# Recognition of a helical globin surface by a nanobody

A surface that mixes nonpolar and polar side chains poses a double problem: a binder must cover the greasy patches without leaving buried polar groups unpaired. The target here, a globin domain-containing protein from Pseudodonghicola xiamenensis, presented such a site, with leucines and valines lying among threonines, glutamines and arginines on its helices. All structures and binding outcomes were computed, and none was measured.

Target sequence: MILATTEGLRKTLPLVFGKKAAIADQFFDKVFLTAPEMRQFFPHNYGRRKELFATFLTQVALGAECDGVMEQVAQQLATRHRTLGVRPEHYRVGNQALAEAFKTTLADRLSAEELRRWIDVFTRFNQRLAELAA

Starting nanobody: QVQLQESGGGLVQAGGSLRLSCAASGSISSFDLLGWYRQAPGKLRELVAAIILGSLFVYADSVKGRFTISRDNAKNTVYLQMNSLKAEDTAVYYCNAFKVTSESYYEYWGQGTQVTVSS

In silico complex, binder last:
Amino acid sequence: MILATTEGLRKTLPLVFGKKAAIADQFFDKVFLTAPEMRQFFPHNYGRRKELFATFLTQVALGAECDGVMEQVAQQLATRHRTLGVRPEHYRVGNQALAEAFKTTLADRLSAEELRRWIDVFTRFNQRLAELAA
Amino acid sequence: QVQLQESGGGLVQAGGSLRLSCAASGSISSFDLLGWYRQAPGKLRELVAAIILGSLFVYADSVKGRFTISRDNAKNTVYLQMNSLKAEDTAVYYCNAFKVTSESYYEYWGQGTQVTVSS
Repeated sequence: MILATTEGLRKTLPLVFGKKAAIADQFFDKVFLTAPEMRQFFPHNYGRRKELFATFLTQVALGAECDGVMEQVAQQLATRHRTLGVRPEHYRVGNQALAEAFKTTLADRLSAEELRRWIDVFTRFNQRLAELAA
Repeated sequence: QVQLQESGGGLVQAGGSLRLSCAASGSISSFDLLGWYRQAPGKLRELVAAIILGSLFVYADSVKGRFTISRDNAKNTVYLQMNSLKAEDTAVYYCNAFKVTSESYYEYWGQGTQVTVSS
């Protein structure tokens, strides 16, 4: 898998990092709006799940320049999703929710091109994640 | 300002082992990424191994099973244990530390140490 160029992603990473909790809130809100049944995956540790998600955003961002890192992060998450019973249709919902969470949270902080590059990184990641989880 | 200094490089025969050390002039426990990169002549610098957020250990496919990254926070030192070395492992190895906050990022590189694997 050849990742899109990531030059400059580290320059804008502080903005994404500073908003990671807000991105997580938006992501889960949009997932639950679209696929309410997914609430079953978060019965008790919602705060912990948000922390893991924020850690996850950081891992992907740090690894976006490195082919092997993205693959390893995707493999670990796919294993966890299979353990939780996440189904293939949920990955499409997750990808759309994440793209919208970025737009909602960062459109006034990033240029359109910077925002598109971040969304592209995570879209490619989510495509790989769905493949591994099938 | 943190300074990184690599050591432990040198000439080694194929199949041999080396342990690289990266001594930091300050605390390493707060960094979000601690890693080793390498660059062979005429090639782009590539990630070899990293510890991400203290708990995710990642390796380039070409070194999986042969190299191990580790750290000692008390000594502010990052290590790369390299076993079963191959000629294609010949490169300059660089230590890297990266930290991000909501306001800025901080990235530090060592000056590099040469590893040469002879057949």

Residues are numbered sequentially along each chain, not by an antibody scheme, and belong to the nanobody unless assigned to the target. Each mutant was made from the current lead, the best design up to that point, and compared with it.

## 1. p.Phe57Trp

Phe57, in the binding loop CDR2, only grazed target Gln72. The predicted effect was neutral, and the starting design remained the lead. Trp57 found no lasting contact, so its larger ring apparently had nothing to cover. Elsewhere, Phe98 lost touch with target Arg10.

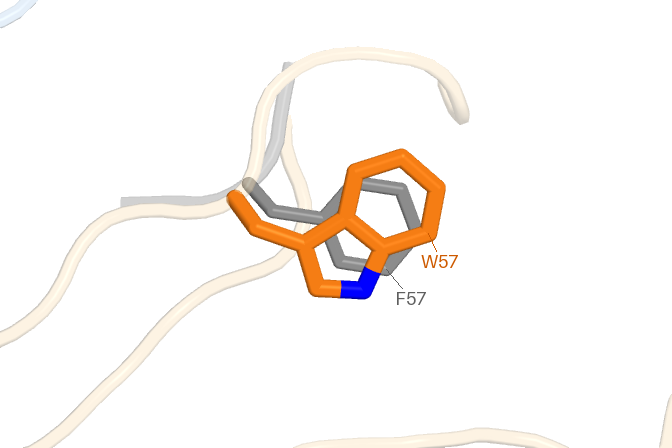
The p.Phe57Trp change, with no target residue near enough to draw; close-ups show old side chains gray, new ones orange and target residues blue. Here and below, any dashes link polar atoms that lie close in one sampled model; the discussion ignores those that don't recur across predictions.

## 2. p.Phe98Ser/p.Val100Met

In CDR3, Phe98 lay against target Arg10, Leu13 and Leu62, and Val100 against target Leu13, Pro14 and Phe17. The predicted effect was negative. No reliable binding pose emerged; removing the aromatic ring or lengthening its neighbour could each have spoiled the nonpolar fit.

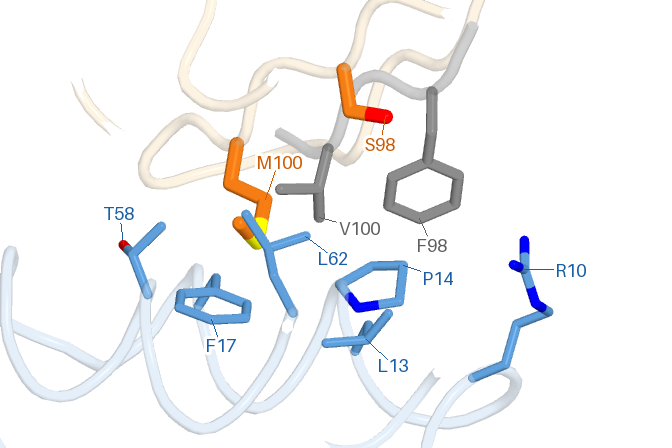
The p.Phe98Ser/p.Val100Met changes with target Arg10, Leu13, Pro14, Phe17, Thr58 and Leu62.

## 3. p.Leu33Gly/p.Glu107Leu

Leu33 in CDR1 brushed target Arg10 and Leu62, while Glu107 in CDR3 formed a salt bridge with that arginine. Together the changes had a negative predicted effect, and the placement became uncertain. Leucine cannot pair with a charge, and glycine may have loosened CDR1.

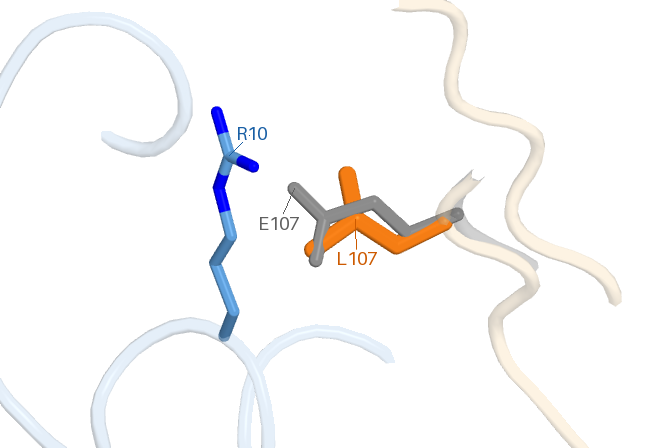
The p.Glu107Leu change near target Arg10, with the mutant laid onto the earlier pose.

## 4. p.Tyr105Gln

Tyr105 in CDR3 covered target Arg10, Lys11 and Pro14. The predicted effect was negligible, and the change was not kept. Gln105 rested on target Arg10 and hydrogen-bonded to its backbone, perhaps making up for the lost ring.

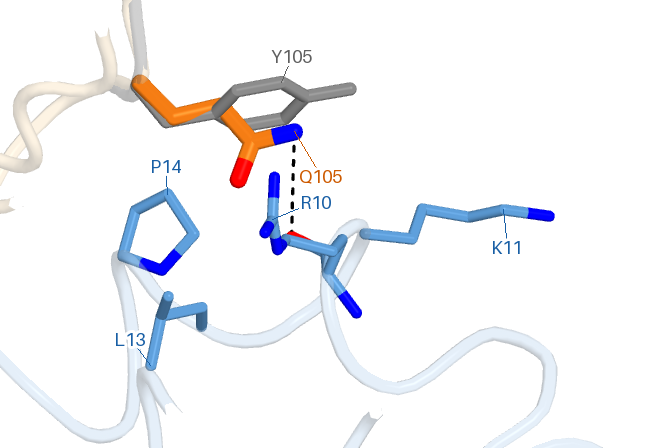
The p.Tyr105Gln change with target Arg10, Lys11, Leu13 and Pro14.

## 5. p.Leu53Asn/p.Val100Glu

Leu53 in CDR2 sat against target Thr55 and Thr58, and Val100 on the target's patch around Phe17. The prediction was negative, with no dependable pose. Both changes put polar groups into packing positions, where shedding water was probably costly.

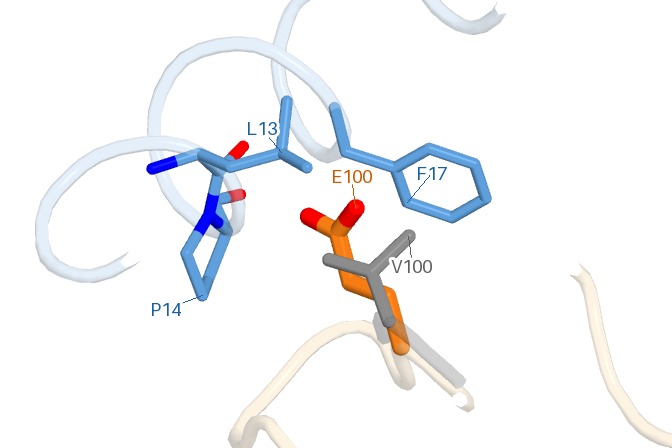
The p.Val100Glu change near target Leu13, Pro14 and Phe17, laid onto the earlier pose.

## 6. p.Leu53Phe/p.Tyr105Phe

Leu53 met the two target threonines, and Tyr105 the stretch from target Arg10 to Pro14. This pair had a negative predicted effect. The complex could not be modelled reliably. A rigid ring may have fitted poorly at 53, although this mutant could not separate that from the lost hydroxyl at 105.

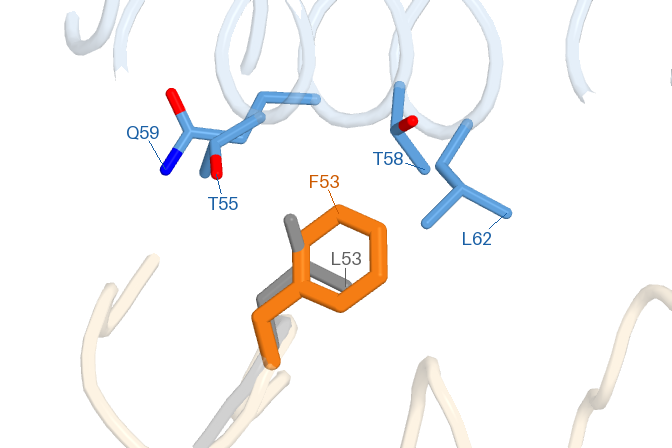
The p.Leu53Phe change near target Thr55, Thr58, Gln59 and Leu62, laid onto the earlier pose.

## 7. p.Val100Ser/p.Ser104Gln

Val100 engaged the target's nonpolar patch, whose Pro14 was only skimmed by Ser104 in CDR3. The predicted effect was negative, and no clear pose remained. Serine at 100 would cover the patch poorly, making it the likelier, though unisolated, cause.

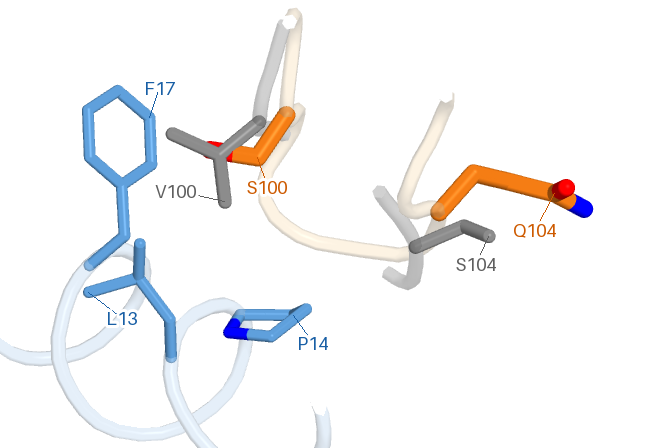
The p.Val100Ser/p.Ser104Gln changes near target Leu13, Pro14 and Phe17, laid onto the earlier pose.

## 8. p.Leu53Glu/p.Leu56Ile

These CDR2 leucines touched target Thr55 and Thr58 (Leu53) and target Gln59 (Leu56). Changing both was negative in the prediction, leaving the orientation unresolved. A carboxylate against the threonines seemed more disruptive than exchanging leucine for its isomer.

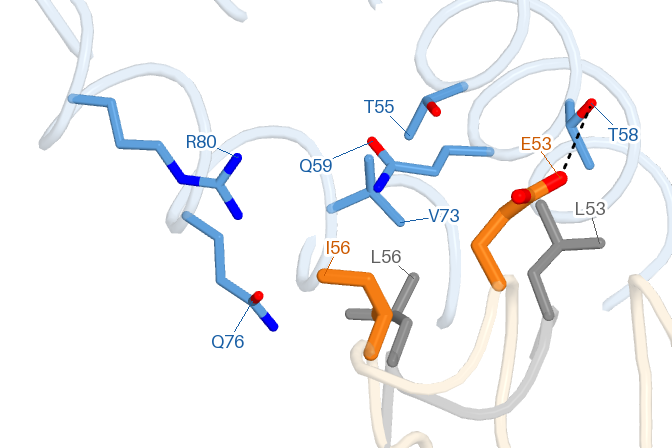
The p.Leu53Glu/p.Leu56Ile changes with target Thr55, Thr58, Gln59, Val73, Gln76 and Arg80.

## 9. p.Val58Thr/p.Tyr105Phe

Val58 in CDR2 leaned on target Val69 and Gln72, and Tyr105 on target Arg10, Lys11 and Pro14. The predicted effect was negative, without a trustworthy pose. Threonine keeps valine's shape but swaps a methyl for a hydroxyl, possibly unwelcome beside target Val69; the share due to Phe105 was unknown.

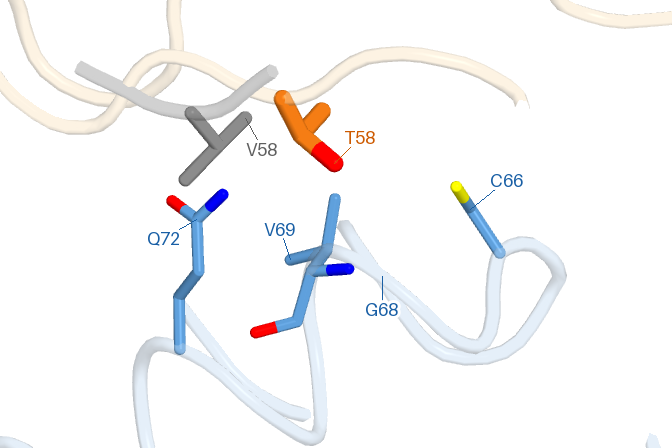
The p.Val58Thr change with target Cys66, Gly68, Val69 and Gln72.

## 10. p.Leu53Met/p.Leu56Gln

Leu53 and Leu56 lined the target helix bearing Thr55, Thr58 and Gln59. Their replacement gave a negative predicted effect and no settled placement. Both new side chains were more flexible and one was polar, which may have weakened the packing.

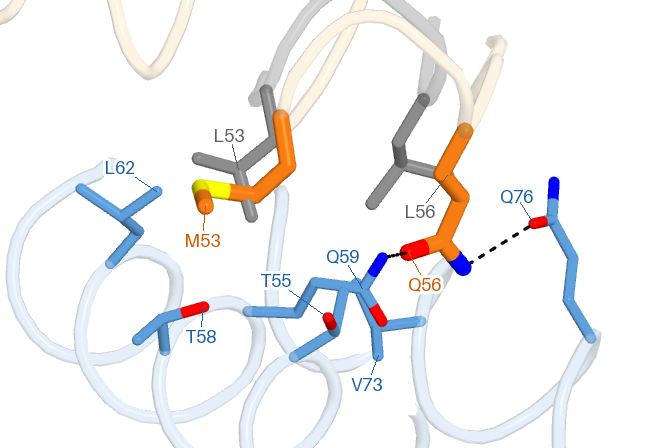
The p.Leu53Met/p.Leu56Gln changes with target Thr55, Thr58, Gln59, Leu62, Val73 and Gln76.

## 11. p.Leu56Arg/p.Ser104Gly

Leu56 rested on target Gln59, while Ser104 hardly reached target Pro14. The predicted effect was negative. No convincing pose was found, plausibly because a long, charged arginine suited the packing site poorly, though the glycine was not tested separately.

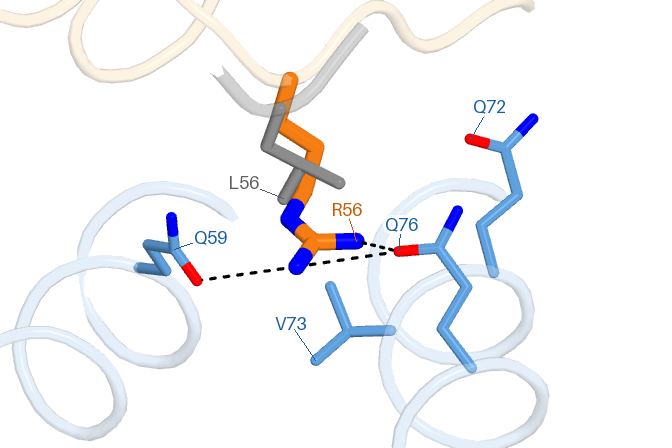
The p.Leu56Arg change with target Gln59, Gln72, Val73 and Gln76.

## 12. p.Ile52Ser

Ile52 in CDR2 spanned target Gln59 and Val69. This single change had a negative predicted effect, and the pose became unreliable. Small, polar serine presumably left a gap where isoleucine had supplied hydrocarbon bulk.

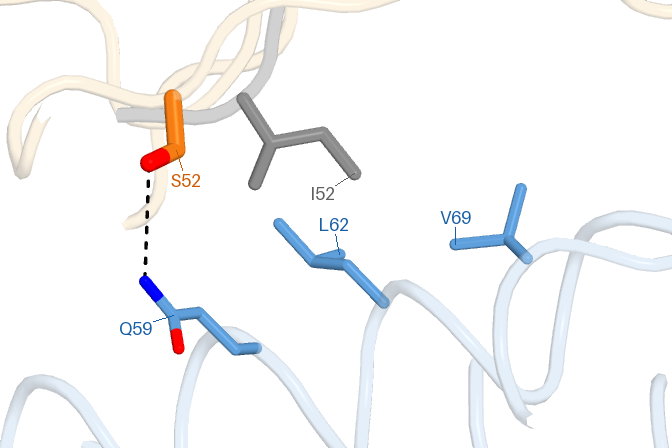
The p.Ile52Ser change with target Gln59, Leu62 and Val69.

## 13. p.Ser102Lys

Ser102 in CDR3 lay at the fringe of target Pro14, Phe17 and Gly18. The predicted effect was essentially nil, so the lead stood. Lys102 touched the same residues just as lightly, and its charge probably stayed in solvent.

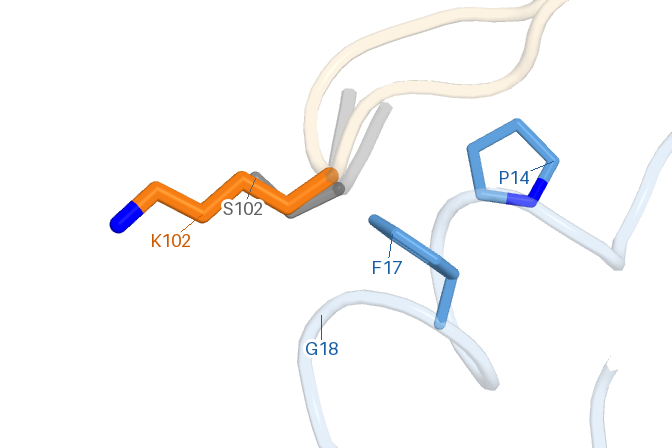
The p.Ser102Lys change with target Pro14, Phe17 and Gly18.

## 14. p.Leu56Ile

Leu56 packed against target Gln59. The predicted effect was positive, and this mutant became the current lead. Ile56 kept that contact, while Leu33 reached target Cys66 and framework Tyr37 met target Asp67, hydrogen-bonding to its backbone. Branching nearer the main chain may have reseated the loop. In hindsight, the result pointed to Glu53 as the liability in mutant 8.

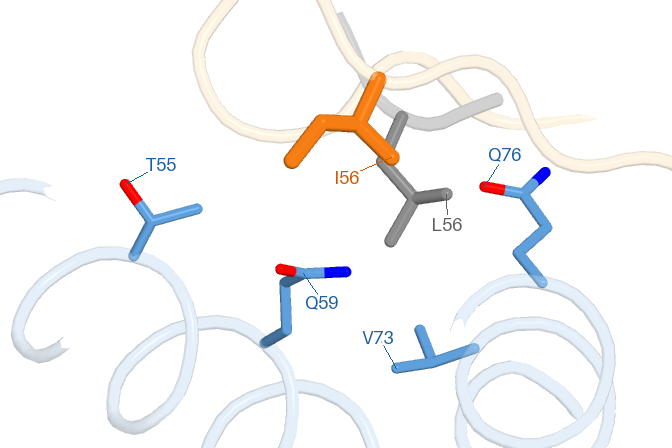
The p.Leu56Ile change with target Thr55, Gln59, Val73 and Gln76.

## 15. p.Val100Leu

Val100 had fitted against target Leu13, Pro14 and Phe17. Here the predicted effect was strongly negative, with no credible pose. Leucine is nonpolar too, so shape apparently mattered. Together with the methionine, glutamate and serine mutants, this suggested a need for a compact, branched hydrocarbon.

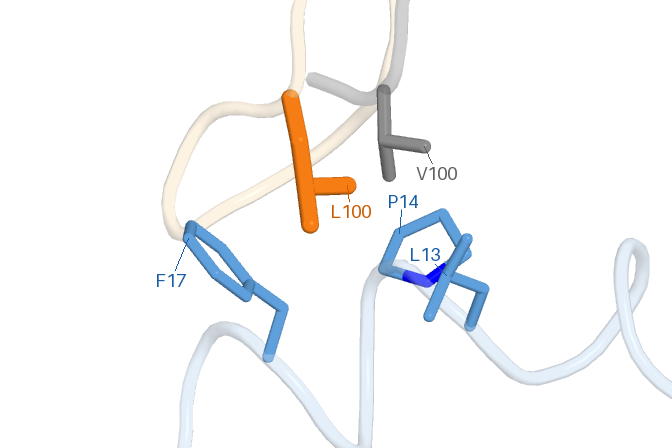
The p.Val100Leu change with target Leu13, Pro14 and Phe17.

## 16. p.Asp32Asn/p.Ser55Asp

Asp32 in CDR1 abutted target Leu62, and Ser55 in CDR2 had no steady partner. A large positive effect was predicted, and both changes entered the lead.

Asn32 now lay against target Thr58. Backbone hydrogen bonds joined Gly54 and Asp55 to target Arg80, and Leu53 to target Gln59, on which Ile52 also packed. The contacts with target Cys66 and Asp67 disappeared. Removing a charge beside a leucine and adding an acid near an arginine could both have helped, but neither was isolated.

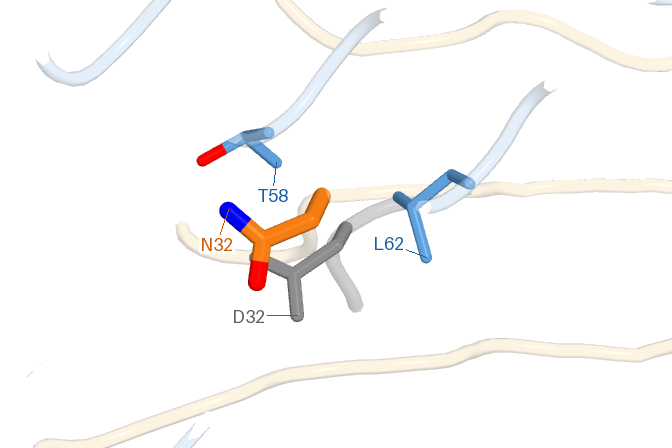
The p.Asp32Asn change with target Thr58 and Leu62.

## 17. p.Ser104Gly/p.Tyr105Phe

In the current lead, Ser104 grazed target Pro14, and Tyr105 covered target Arg10 and Pro14. The predicted effect was positive, and the pair was carried forward. Gly104 and Phe105 made the same contacts, which left the gain unexplained. Both had appeared in rejected mutants, suggesting that their partners or the earlier background had been responsible.

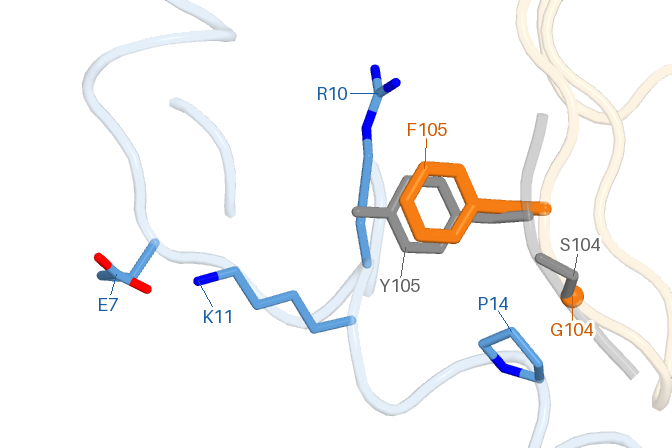
The p.Ser104Gly/p.Tyr105Phe changes with target Glu7, Arg10, Lys11 and Pro14.

## 18. p.Leu33Val/p.Asp55Met

Leu33 packed against target Leu62, and Asp55 shared a backbone hydrogen bond with target Arg80. The predicted effect was sharply negative, and the lead was retained. Val33 and Met55 preserved those contacts, but the bond from Gly54 to target Arg80 vanished, as did the contacts of Leu53 and Ile56 with target Gln59. Aspartate may have organized the CDR2 turn, although the shorter Val33 could also have shifted the fit.

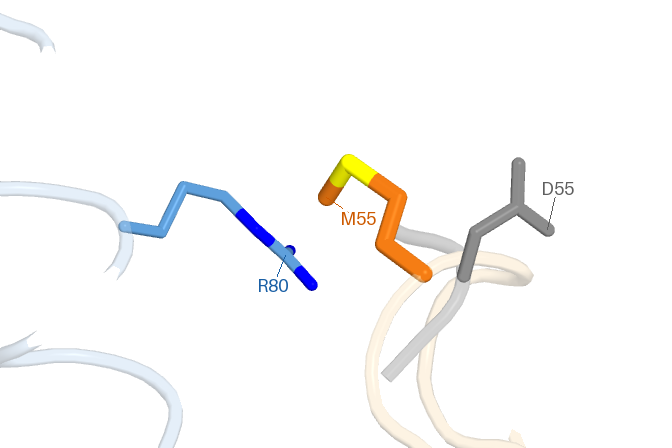
The p.Asp55Met change near target Arg80, with the old binder laid onto the new pose.

## The final design

Mutant 17 was the best overall, carrying p.Asp32Asn/p.Ser55Asp/p.Leu56Ile/p.Ser104Gly/p.Tyr105Phe. It was predicted to be far better than the start, with a confidently modelled interface.

Final nanobody: QVQLQESGGGLVQAGGSLRLSCAASGSISSFNLLGWYRQAPGKLRELVAAIILGDIFVYADSVKGRFTISRDNAKNTVYLQMNSLKAEDTAVYYCNAFKVTSEGFYEYWGQGTQVTVSS

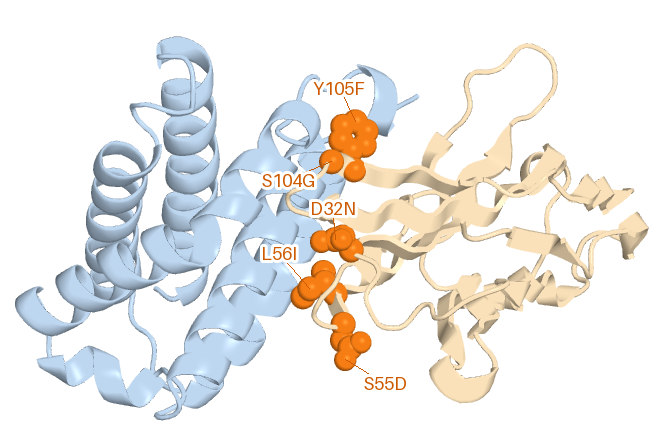
The final complex, with the target pale blue, the binder pale orange and side chains differing from the start as orange spheres.

## What this target wanted

The predictions favored closely fitted nonpolar side chains. Single changes supported Val100 on target Leu13, Pro14 and Phe17; Ile52, finally on target Gln59 and Leu62; and Ile56 among target Gln59, Val73, Gln76 and Leu77. Paired changes argued less directly for Leu53 on target Thr55 and Thr58, Val58 on target Val69 and Gln72, and Leu33 and Phe98 on target Leu62.

Polar contacts completed the modelled interface. Neutral Asn32 hydrogen-bonded to target Thr58, the CDR2 turn containing Asp55 made backbone hydrogen bonds with target Gln59 and Arg80, and Phe57 and Tyr59 did likewise with target Gln76 and Gln72. Acidic Glu107 paired with target Arg10, beside Phe105, which was favored together with Gly104.

Larger side chains at 57 and 102 brought no predicted gain. The predictions argued against polar or charged replacements at the packing positions 52, 53, 56, 58, 98 and 100, and against even a modestly larger hydrocarbon at 100.